Binder variants against a type II toxin-antitoxin system RelE/ParE family toxin

The target is a bacterial type II toxin-antitoxin system RelE/ParE family toxin.

Target sequence: MAYQITIRKRAVKILEDINEPFYSKIKKAVYSLADNPRPTGYKKLKGRNGYRIRVSNYRIIYEVFDDVLLVDVITLGHRKDIY

Starting minibinder sequence: SNFEKAKSPKEYQEALENEDPEDDYVHPDENAIKLMKRATRVFKRSMKKAKSKKERKKILKYTLRIMSILIRAAKDKKKQKDLIKTYFEVKASQ

Predicted starting complex, target first:
Amino acid sequence: MAYQITIRKRAVKILEDINEPFYSKIKKAVYSLADNPRPTGYKKLKGRNGYRIRVSNYRIIYEVFDDVLLVDVITLGHRKDIY
Amino acid sequence: SNFEKAKSPKEYQEALENEDPEDDYVHPDENAIKLMKRATRVFKRSMKKAKSKKERKKILKYTLRIMSILIRAAKDKKKQKDLIKTYFEVKASQ
């Protein structure tokens, strides 16, 4: 059964400022979490709940609530800005 | 958070109205009632299995966190008010 995705407005605002082709790639990756919230290349965050995936130079930070089939997309950012 | 401090549905609604718009959610909310019902079922099942007060507090905190996400993601104000009601019913059950 597919996961429901909630996206925080700050993550959407960051995404809307990203130019193509990365905008579409990131958007696709976000919504693909509904079918598989732990895709190839995912990592569990250290010291907190949640996961990250990478799309080009961007990281998507999200949490997964398997019991209720919910993915909460918290933020995204450029790789160097997150590090 | 300010949502944890709310003692009533009215206070919770006021906290939503004062929330930073950038902390809000943008997405379809047609499944919020379904997910709220599922969260309630998982809560009840987990509480039956809980063996300590500490475990019960963890289950409550986890459940209320999920419910807050669903409430904040709901677009329809009538739907949101119903979800807030459920939130406080769960909170009051403990």
């Amino acid at each position: 059964m597919a996961y429901q995705i909630t996206i925080r407005k700050r993550a959407v605002k960051i995404l809307e400022d990203i130019n193509e082709p990365f905008y579409s790639k990131i958007k696709k990756a976000v919504y693909s979490l509904a079918d598989n919230p732990r895709p190839t290349g995912y990592k569990k965050l250290k010291g907190r709940n949640g996961y990250r995936i990478r799309v080009s130079n961007y990281r998507i930070i999200y949490e997964v609530f398997d019991d209720v089939l919910l993915v909460d997309v918290i933020t995204l950012g450029h790789r160097k800005d997150i590090y | 958070s300010n949502f944890e401090k709310a003692k009533s549905p009215k206070e919770y609604q006021e906290a939503l109205e004062n929330e930073d718009p950038e902390d809000d959610y943008v997405h379809p909310d047609e499944n919020a009632i379904k997910l709220m019902k599922r969260a309630t079922r998982v809560f009840k099942r987990s509480m039956k299995k809980a063996k300590s007060k500490k475990e019960r507090k963890k289950i409550l905190k986890y459940t209320l966190r999920i419910m807050s996400i669903l409430i904040r993601a709901a677009k329809d104000k009538k739907k949101q008010k119903d979800l807030i009601k459920t939130y406080f019913e769960v909170k009051a059950s403990q």

All structures and binding outcomes here are computed predictions, and none has been measured.

Round 1. The mutation p.Val42Arg replaces a valine in binder helix 2 that rests against target Asp67. With it in place, the binder is predicted to bind worse, so the starting design remains the parent sequence. Arg42 keeps the contact and hydrogen bonds to the Asp67 backbone, while binder His27 leaves target Ile5 and Thr6. The long side chain may cost more to accommodate than its bond repays.

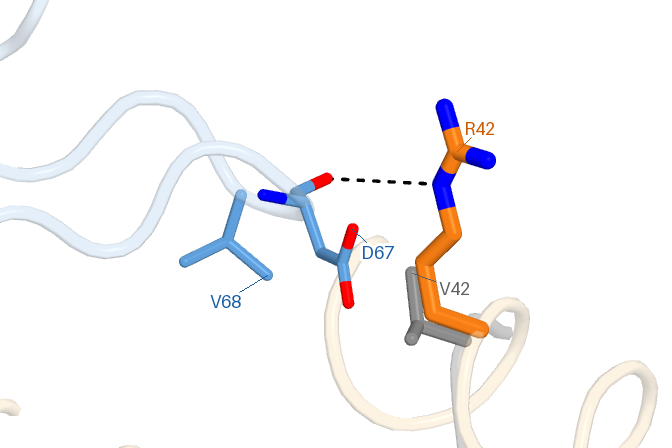
The site of p.Val42Arg, with the old side chain gray, the new one orange, and target Asp67 and Val68 blue. Throughout, dashed lines are the polar contacts of just the one model drawn; the text goes by what most predictions agree on, which may be fewer bonds.

Round 2. In the binder's loop, p.Tyr25Ser removes a tyrosine that lies across target Thr6, Ile7, Arg8 and Asp72, hydrogen bonding to Arg8 and Asp72. Predicted binding comes out about level with the parent sequence, which stays. Serine only grazes these strands, suggesting that the ring contributes less than its broad footprint implies.

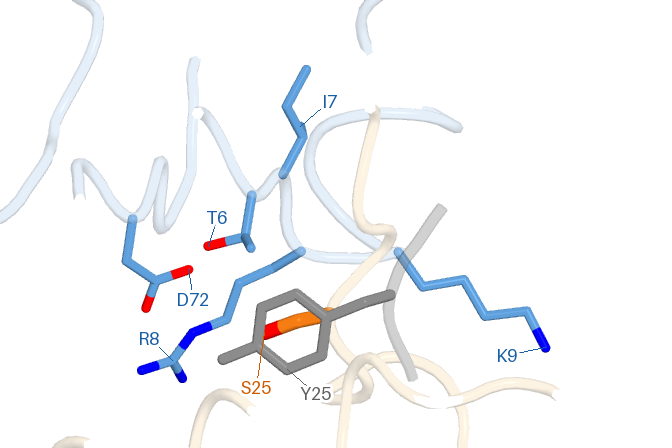
The site of p.Tyr25Ser beside target Thr6, Ile7, Arg8 and Asp72.

Round 3. In binder helix 2, p.Arg38Gly removes an arginine that leans on target Val68 and hydrogen bonds to its backbone. With glycine present, the binder's hold is expected to stay much the same, and the mutation is not kept. Gly38 scarcely reaches Val68, so the arginine's contacts appear dispensable.

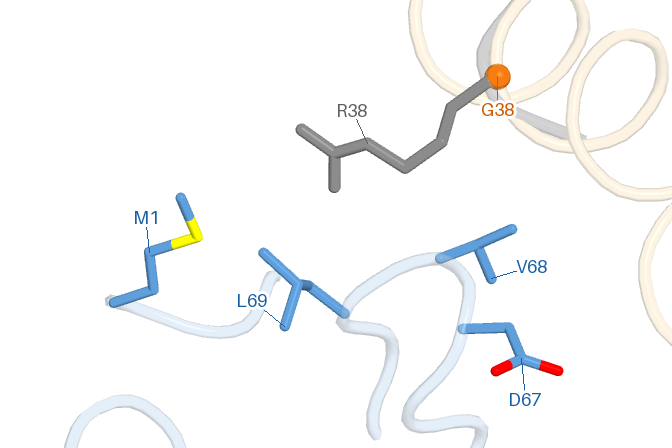
The site of p.Arg38Gly near target Asp67, Val68 and Leu69.

Round 4. The mutation p.Ile66Trp enlarges a residue of binder helix 3 that sits against target Phe65 and Val68. The prediction is a large regression from the parent sequence, which stands. No reliable bound structure emerges, so the new contacts are unknown. The indole is plausibly too bulky for this hydrophobic patch.

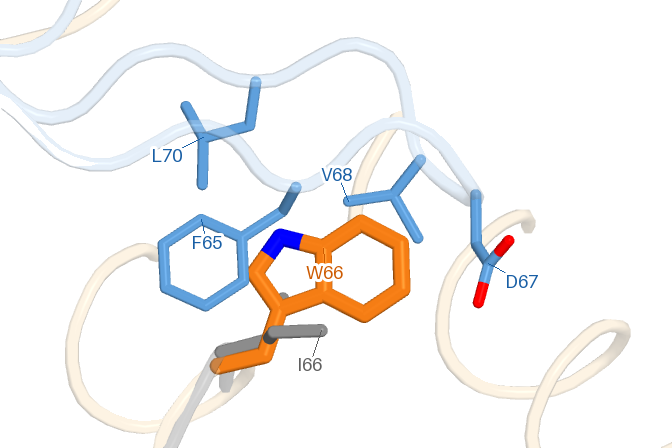
The p.Ile66Trp variant laid onto the earlier pose, with target Phe65, Asp67, Val68 and Leu70.

Round 5. In binder helix 2, p.Leu35Thr puts a smaller, polar residue where leucine touches target Gln4. The mutation boosts predicted affinity and joins the parent sequence. Thr35 hydrogen bonds to Gln4, binder Tyr62 meets and hydrogen bonds to target Asp67, and binder Leu70 reaches target Leu70, although binder His27 loses target Ile5 and Thr6. The hydroxyl may suit the glutamine amide, or the smaller side chain may let the helices settle closer.

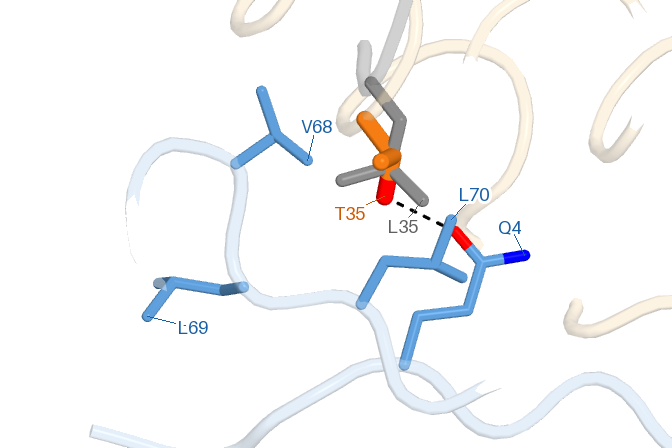
The site of p.Leu35Thr among target Gln4, Val68, Leu69 and Leu70.

Round 6. The mutation p.Ile69Leu moves the branch point of a side chain in binder helix 3 that contacts target Thr6, Phe65 and Asp72. The modelled interface weakens, and isoleucine stays. Leu69 retains Phe65 and Asp72 but misses Thr6. Since size and hydrophobicity hardly change, shape probably matters here.

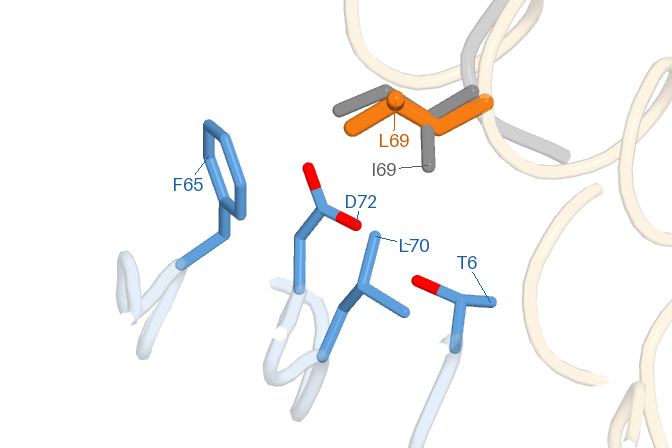
The site of p.Ile69Leu facing target Thr6, Phe65 and Asp72.

Round 7. At the same binder position, p.Ile69Trp substitutes a large aromatic residue for the isoleucine touching target Thr6, Phe65 and Asp72. With tryptophan in place, the binder is predicted to bind far worse, and the parent sequence is unchanged. The variant cannot be placed on the target with confidence. Crowding is a likely cause, consistent with a site sensitive even to leucine.

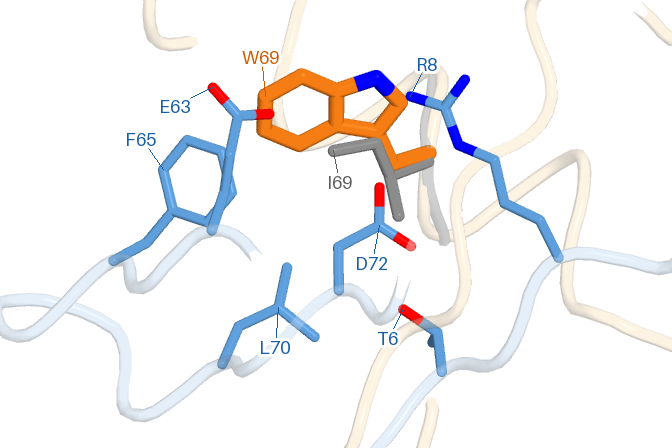
The p.Ile69Trp variant laid onto the earlier pose, with target Thr6, Phe65, Leu70 and Asp72.

Round 8. This round pairs p.Asp24Gly, at a binder loop residue whose backbone hydrogen bonds to that of target Lys9, with p.Asn31Gln, at a helix 2 residue that only brushes target Gln4. The result for predicted binding is a gain, and both mutations enter the parent sequence. The binder shifts: Gln31 settles against Gln4, Gly24 has no stable contact, and binder Tyr25 leaves target Ile7. Glutamine's reach or glycine's flexibility could be responsible, but neither is tested alone.

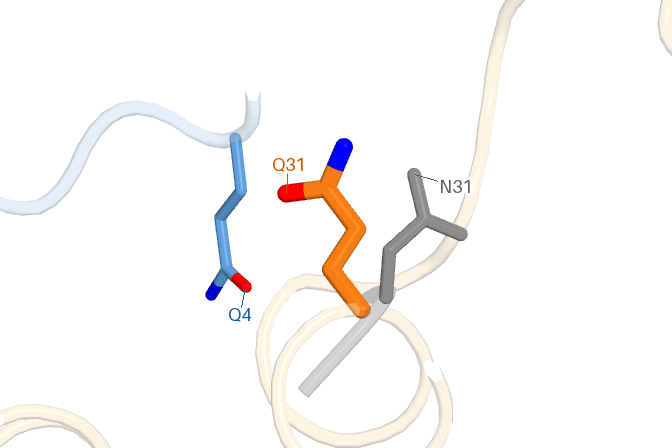
The site of p.Asn31Gln next to target Gln4.

Round 9. The mutation p.Val42Arg returns on the updated parent sequence, where binder Val42 still touches target Asp67. With arginine present, the hold is expected to loosen, so valine stays. The pose moves, Arg42 forms a salt bridge with Asp67, and the binder loop gains contacts with target Thr6, Lys9 and Arg10. These additions do not explain the loss, though arginine has now fared worse in both backgrounds.

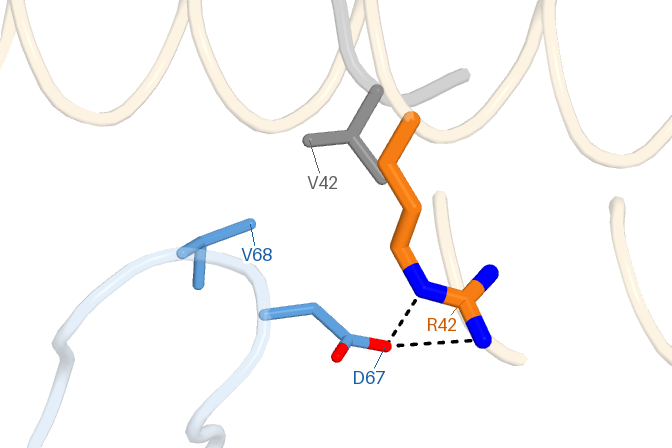
The site of p.Val42Arg beside target Asp67 and Val68.

Round 10. Here p.Pro28Gln changes a binder loop proline that skims target Gln4, and p.Val42Asn changes the valine against target Asp67. The prediction shows little change from the parent sequence, and neither is kept. In a shifted pose, Gln28 only grazes target Gln4, Ile5 and Thr6, while Asn42 hydrogen bonds to the Asp67 backbone. Both may be tolerated, although opposing effects could cancel.

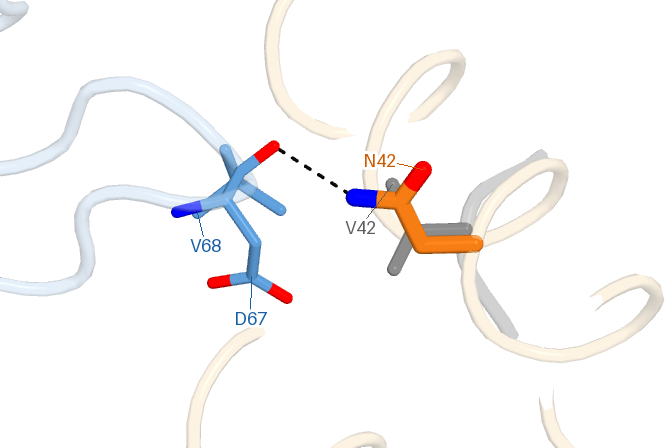
The site of p.Val42Asn beside target Asp67 and Val68.

Round 11. In the binder loop, p.His27Met replaces a histidine that by now has no lasting target contact. The mutation greatly boosts predicted affinity and is carried forward. Met27 lies against target Gln4 and Thr6, and the binder repositions, gaining salt bridges from its Asp20 to target Arg10 and from its Glu22 to target Arg10 and Lys13. Binder Thr35 loses its bond to Gln4, and binder Ile69 leaves target Thr6 and Leu70. Flexible, nonpolar methionine probably fits the strand surface better than a ring, and may help seat the acidic loop against the basic target helix.

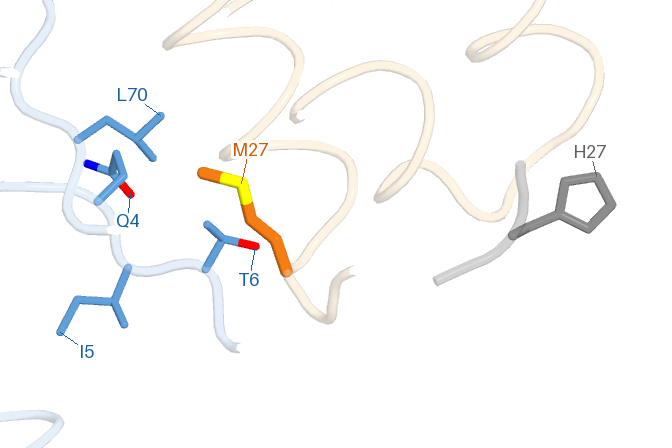
The site of p.His27Met, with the old binder laid onto the new pose, near target Gln4, Ile5 and Thr6.

Round 12. This round combines p.Val26Met and p.Thr35Met. Binder Val26 touches target Lys9 and Val12 while its backbone hydrogen bonds to Thr6 and Ile7, and binder Thr35 now rests on target Val68. The modelled interface weakens sharply, and both are dropped. Met26 keeps the backbone bonds and Lys9 but loses Val12. Met35 spreads over target Gln4, Val68 and Leu70, while binder Met27 loses Gln4. Either a poorer fit at 26 or competition for Gln4 could be the cause.

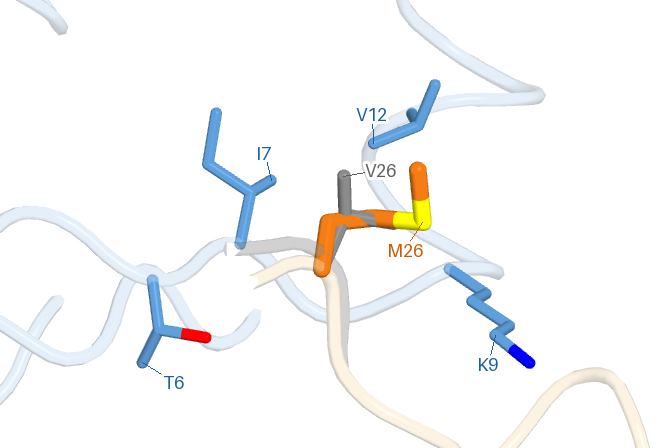
The site of p.Val26Met among target Thr6, Ile7, Lys9 and Val12.

Round 13. The mutation p.Met27Tyr exchanges the binder methionine lying on target Gln4 and Thr6 for an aromatic residue. With it in place, the binder is predicted to bind far worse, so methionine stays. Tyr27 contacts target Val12 instead, binder Gln31 leaves Gln4, and binder Asp20 loses its salt bridge to target Arg10. As with histidine, a rigid ring seems unable to match methionine's fit.

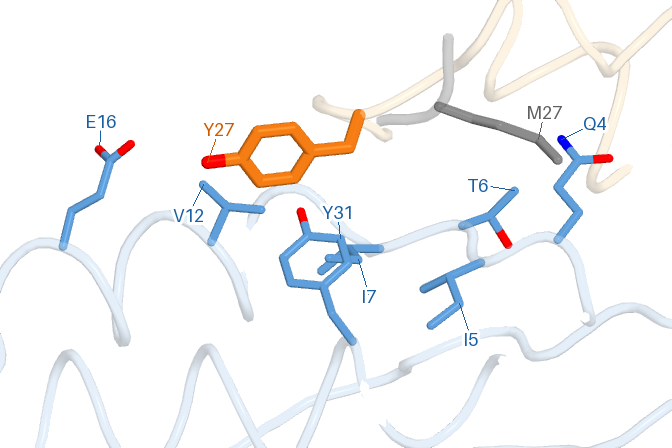
The site of p.Met27Tyr with target Gln4, Thr6 and Val12.

Round 14. In binder helix 3, p.Arg65Tyr replaces an arginine that forms a salt bridge with target Glu63 and leans on target Phe65. Computed binding is roughly at parity with the parent sequence, which is retained. Tyr65 keeps the Phe65 contact without the salt bridge, suggesting that the charge pair adds little.

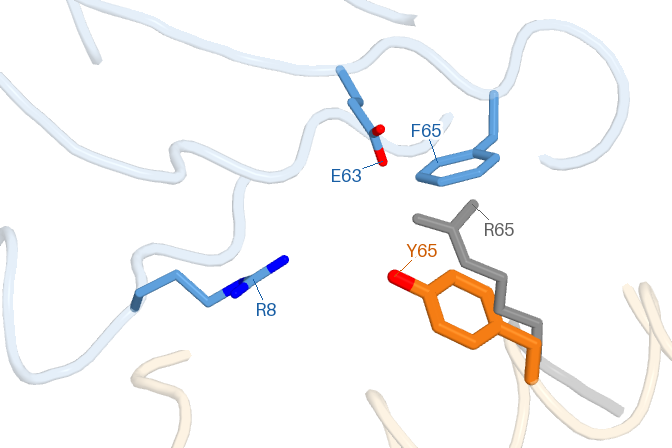
The site of p.Arg65Tyr near target Arg8, Glu63 and Phe65.

Round 15. In binder helix 2, p.Ala39Leu extends a residue that hardly reaches target Val68. With leucine present, the hold is expected to remain about the same, and alanine stays. Leu39 does meet Val68, while binder Tyr25 loses target Asp72. There seems to be room here, but little reward for filling it.

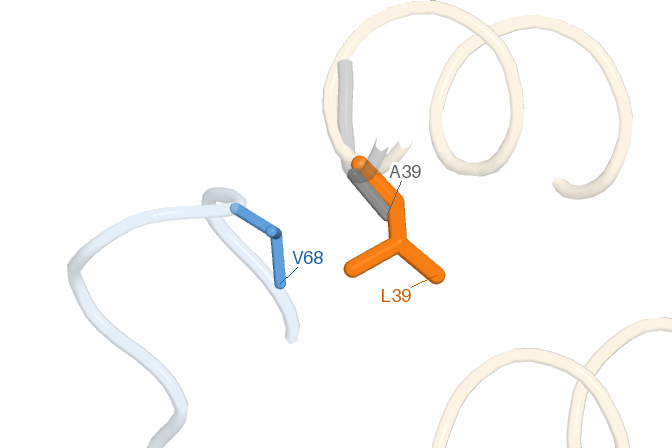
The site of p.Ala39Leu opposite target Val68.

Round 16. The mutation p.Arg65Asn shortens and neutralizes the binder side chain that spans target Glu63 and Phe65. The prediction is essentially no change from the parent sequence, which stands. Asn65 makes only glancing contact with Phe65, so close packing at this position also appears optional.

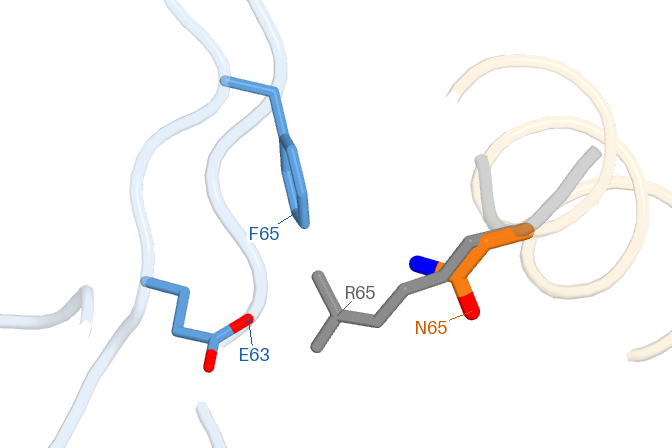
The site of p.Arg65Asn near target Glu63 and Phe65.

Round 17. In the binder loop, p.Tyr25Phe removes the hydroxyl from a ring resting on target Arg8 and Asp72. The mutation leaves predicted affinity about the same and is not adopted. Phe25 makes the same contacts, and the hydroxyl is probably spare because it forms no hydrogen bond to the target in the parent sequence.

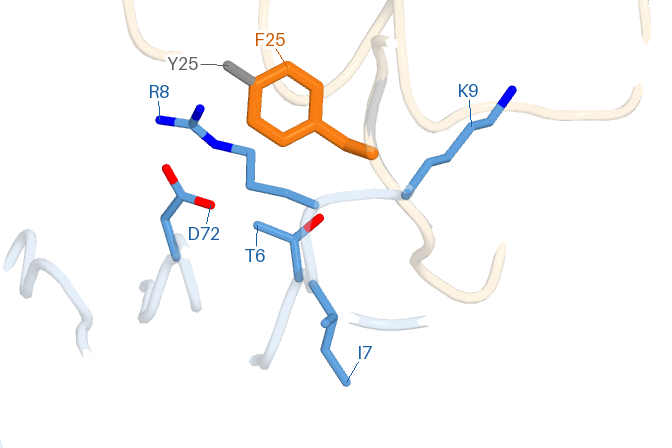
The site of p.Tyr25Phe beside target Arg8 and Asp72.

Round 18. The mutation p.Arg65Pro puts proline into binder helix 3, replacing the arginine that contacts target Glu63 and Phe65. The modelled interface is about as strong as before, and the parent sequence stays. Pro65 has no persistent target contact, and binder Tyr62 loses both target Phe65 and its hydrogen bond to target Asp67. Proline often strains helices, and the contacts do not explain why it is tolerated.

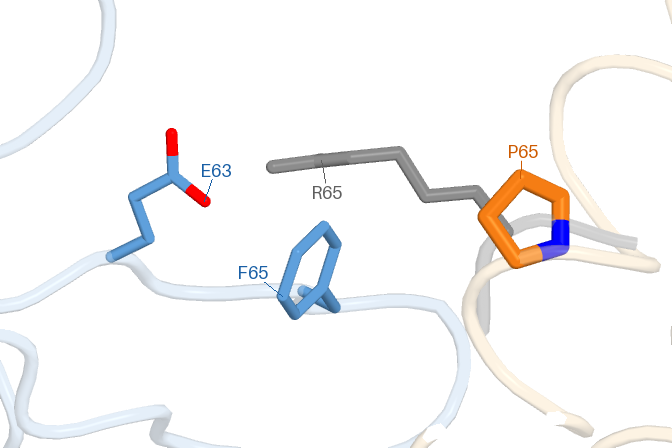
The site of p.Arg65Pro near target Glu63 and Phe65.

The best design overall comes from round 11 and carries p.Asp24Gly, p.His27Met, p.Asn31Gln and p.Leu35Thr. It is predicted to bind far better than the start, with a confidently modelled interface.

Final sequence: SNFEKAKSPKEYQEALENEDPEDGYVMPDEQAIKTMKRATRVFKRSMKKAKSKKERKKILKYTLRIMSILIRAAKDKKKQKDLIKTYFEVKASQ

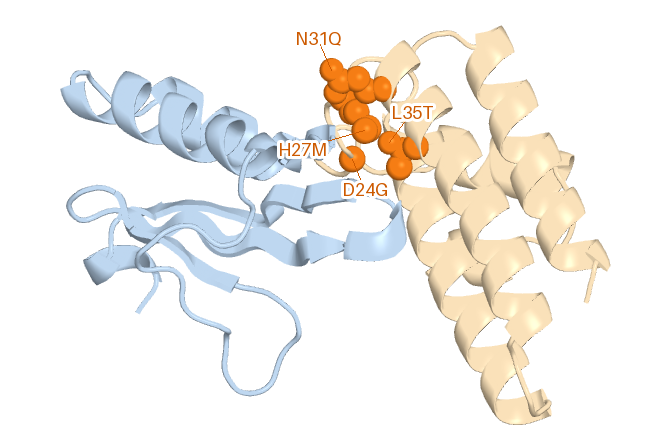
The final complex, with the target pale blue, the binder pale orange and side chains that differ from the start as orange spheres.

The predictions favor a binder loop that follows the target strand from Gln4 to Arg8, with backbone hydrogen bonds from binder Val26 to target Thr6 and Ile7 and from binder Gly24 to target Lys9. The clearest preference is for flexible methionine at binder position 27, over histidine or tyrosine. Acidic binder residues 20, 22 and 23 face target Arg10, with Glu22 also reaching Lys13, though none is varied. In the binder, threonine is favored over leucine at 35, and Gly24 and Gln31 are supported only as a pair.

Against the target's hydrophobic Phe65 and Val68 patch, the predictions favor keeping isoleucine at binder positions 66 and 69. They disfavor tryptophan at either, leucine at 69, arginine at 42, and methionines at 26 and 35 together. Binder positions 25, 38, 39 and 65 tolerate the substitutions tried. Overall, side-chain fit appears to matter more to predicted binding than simply adding a hydrogen bond or salt bridge.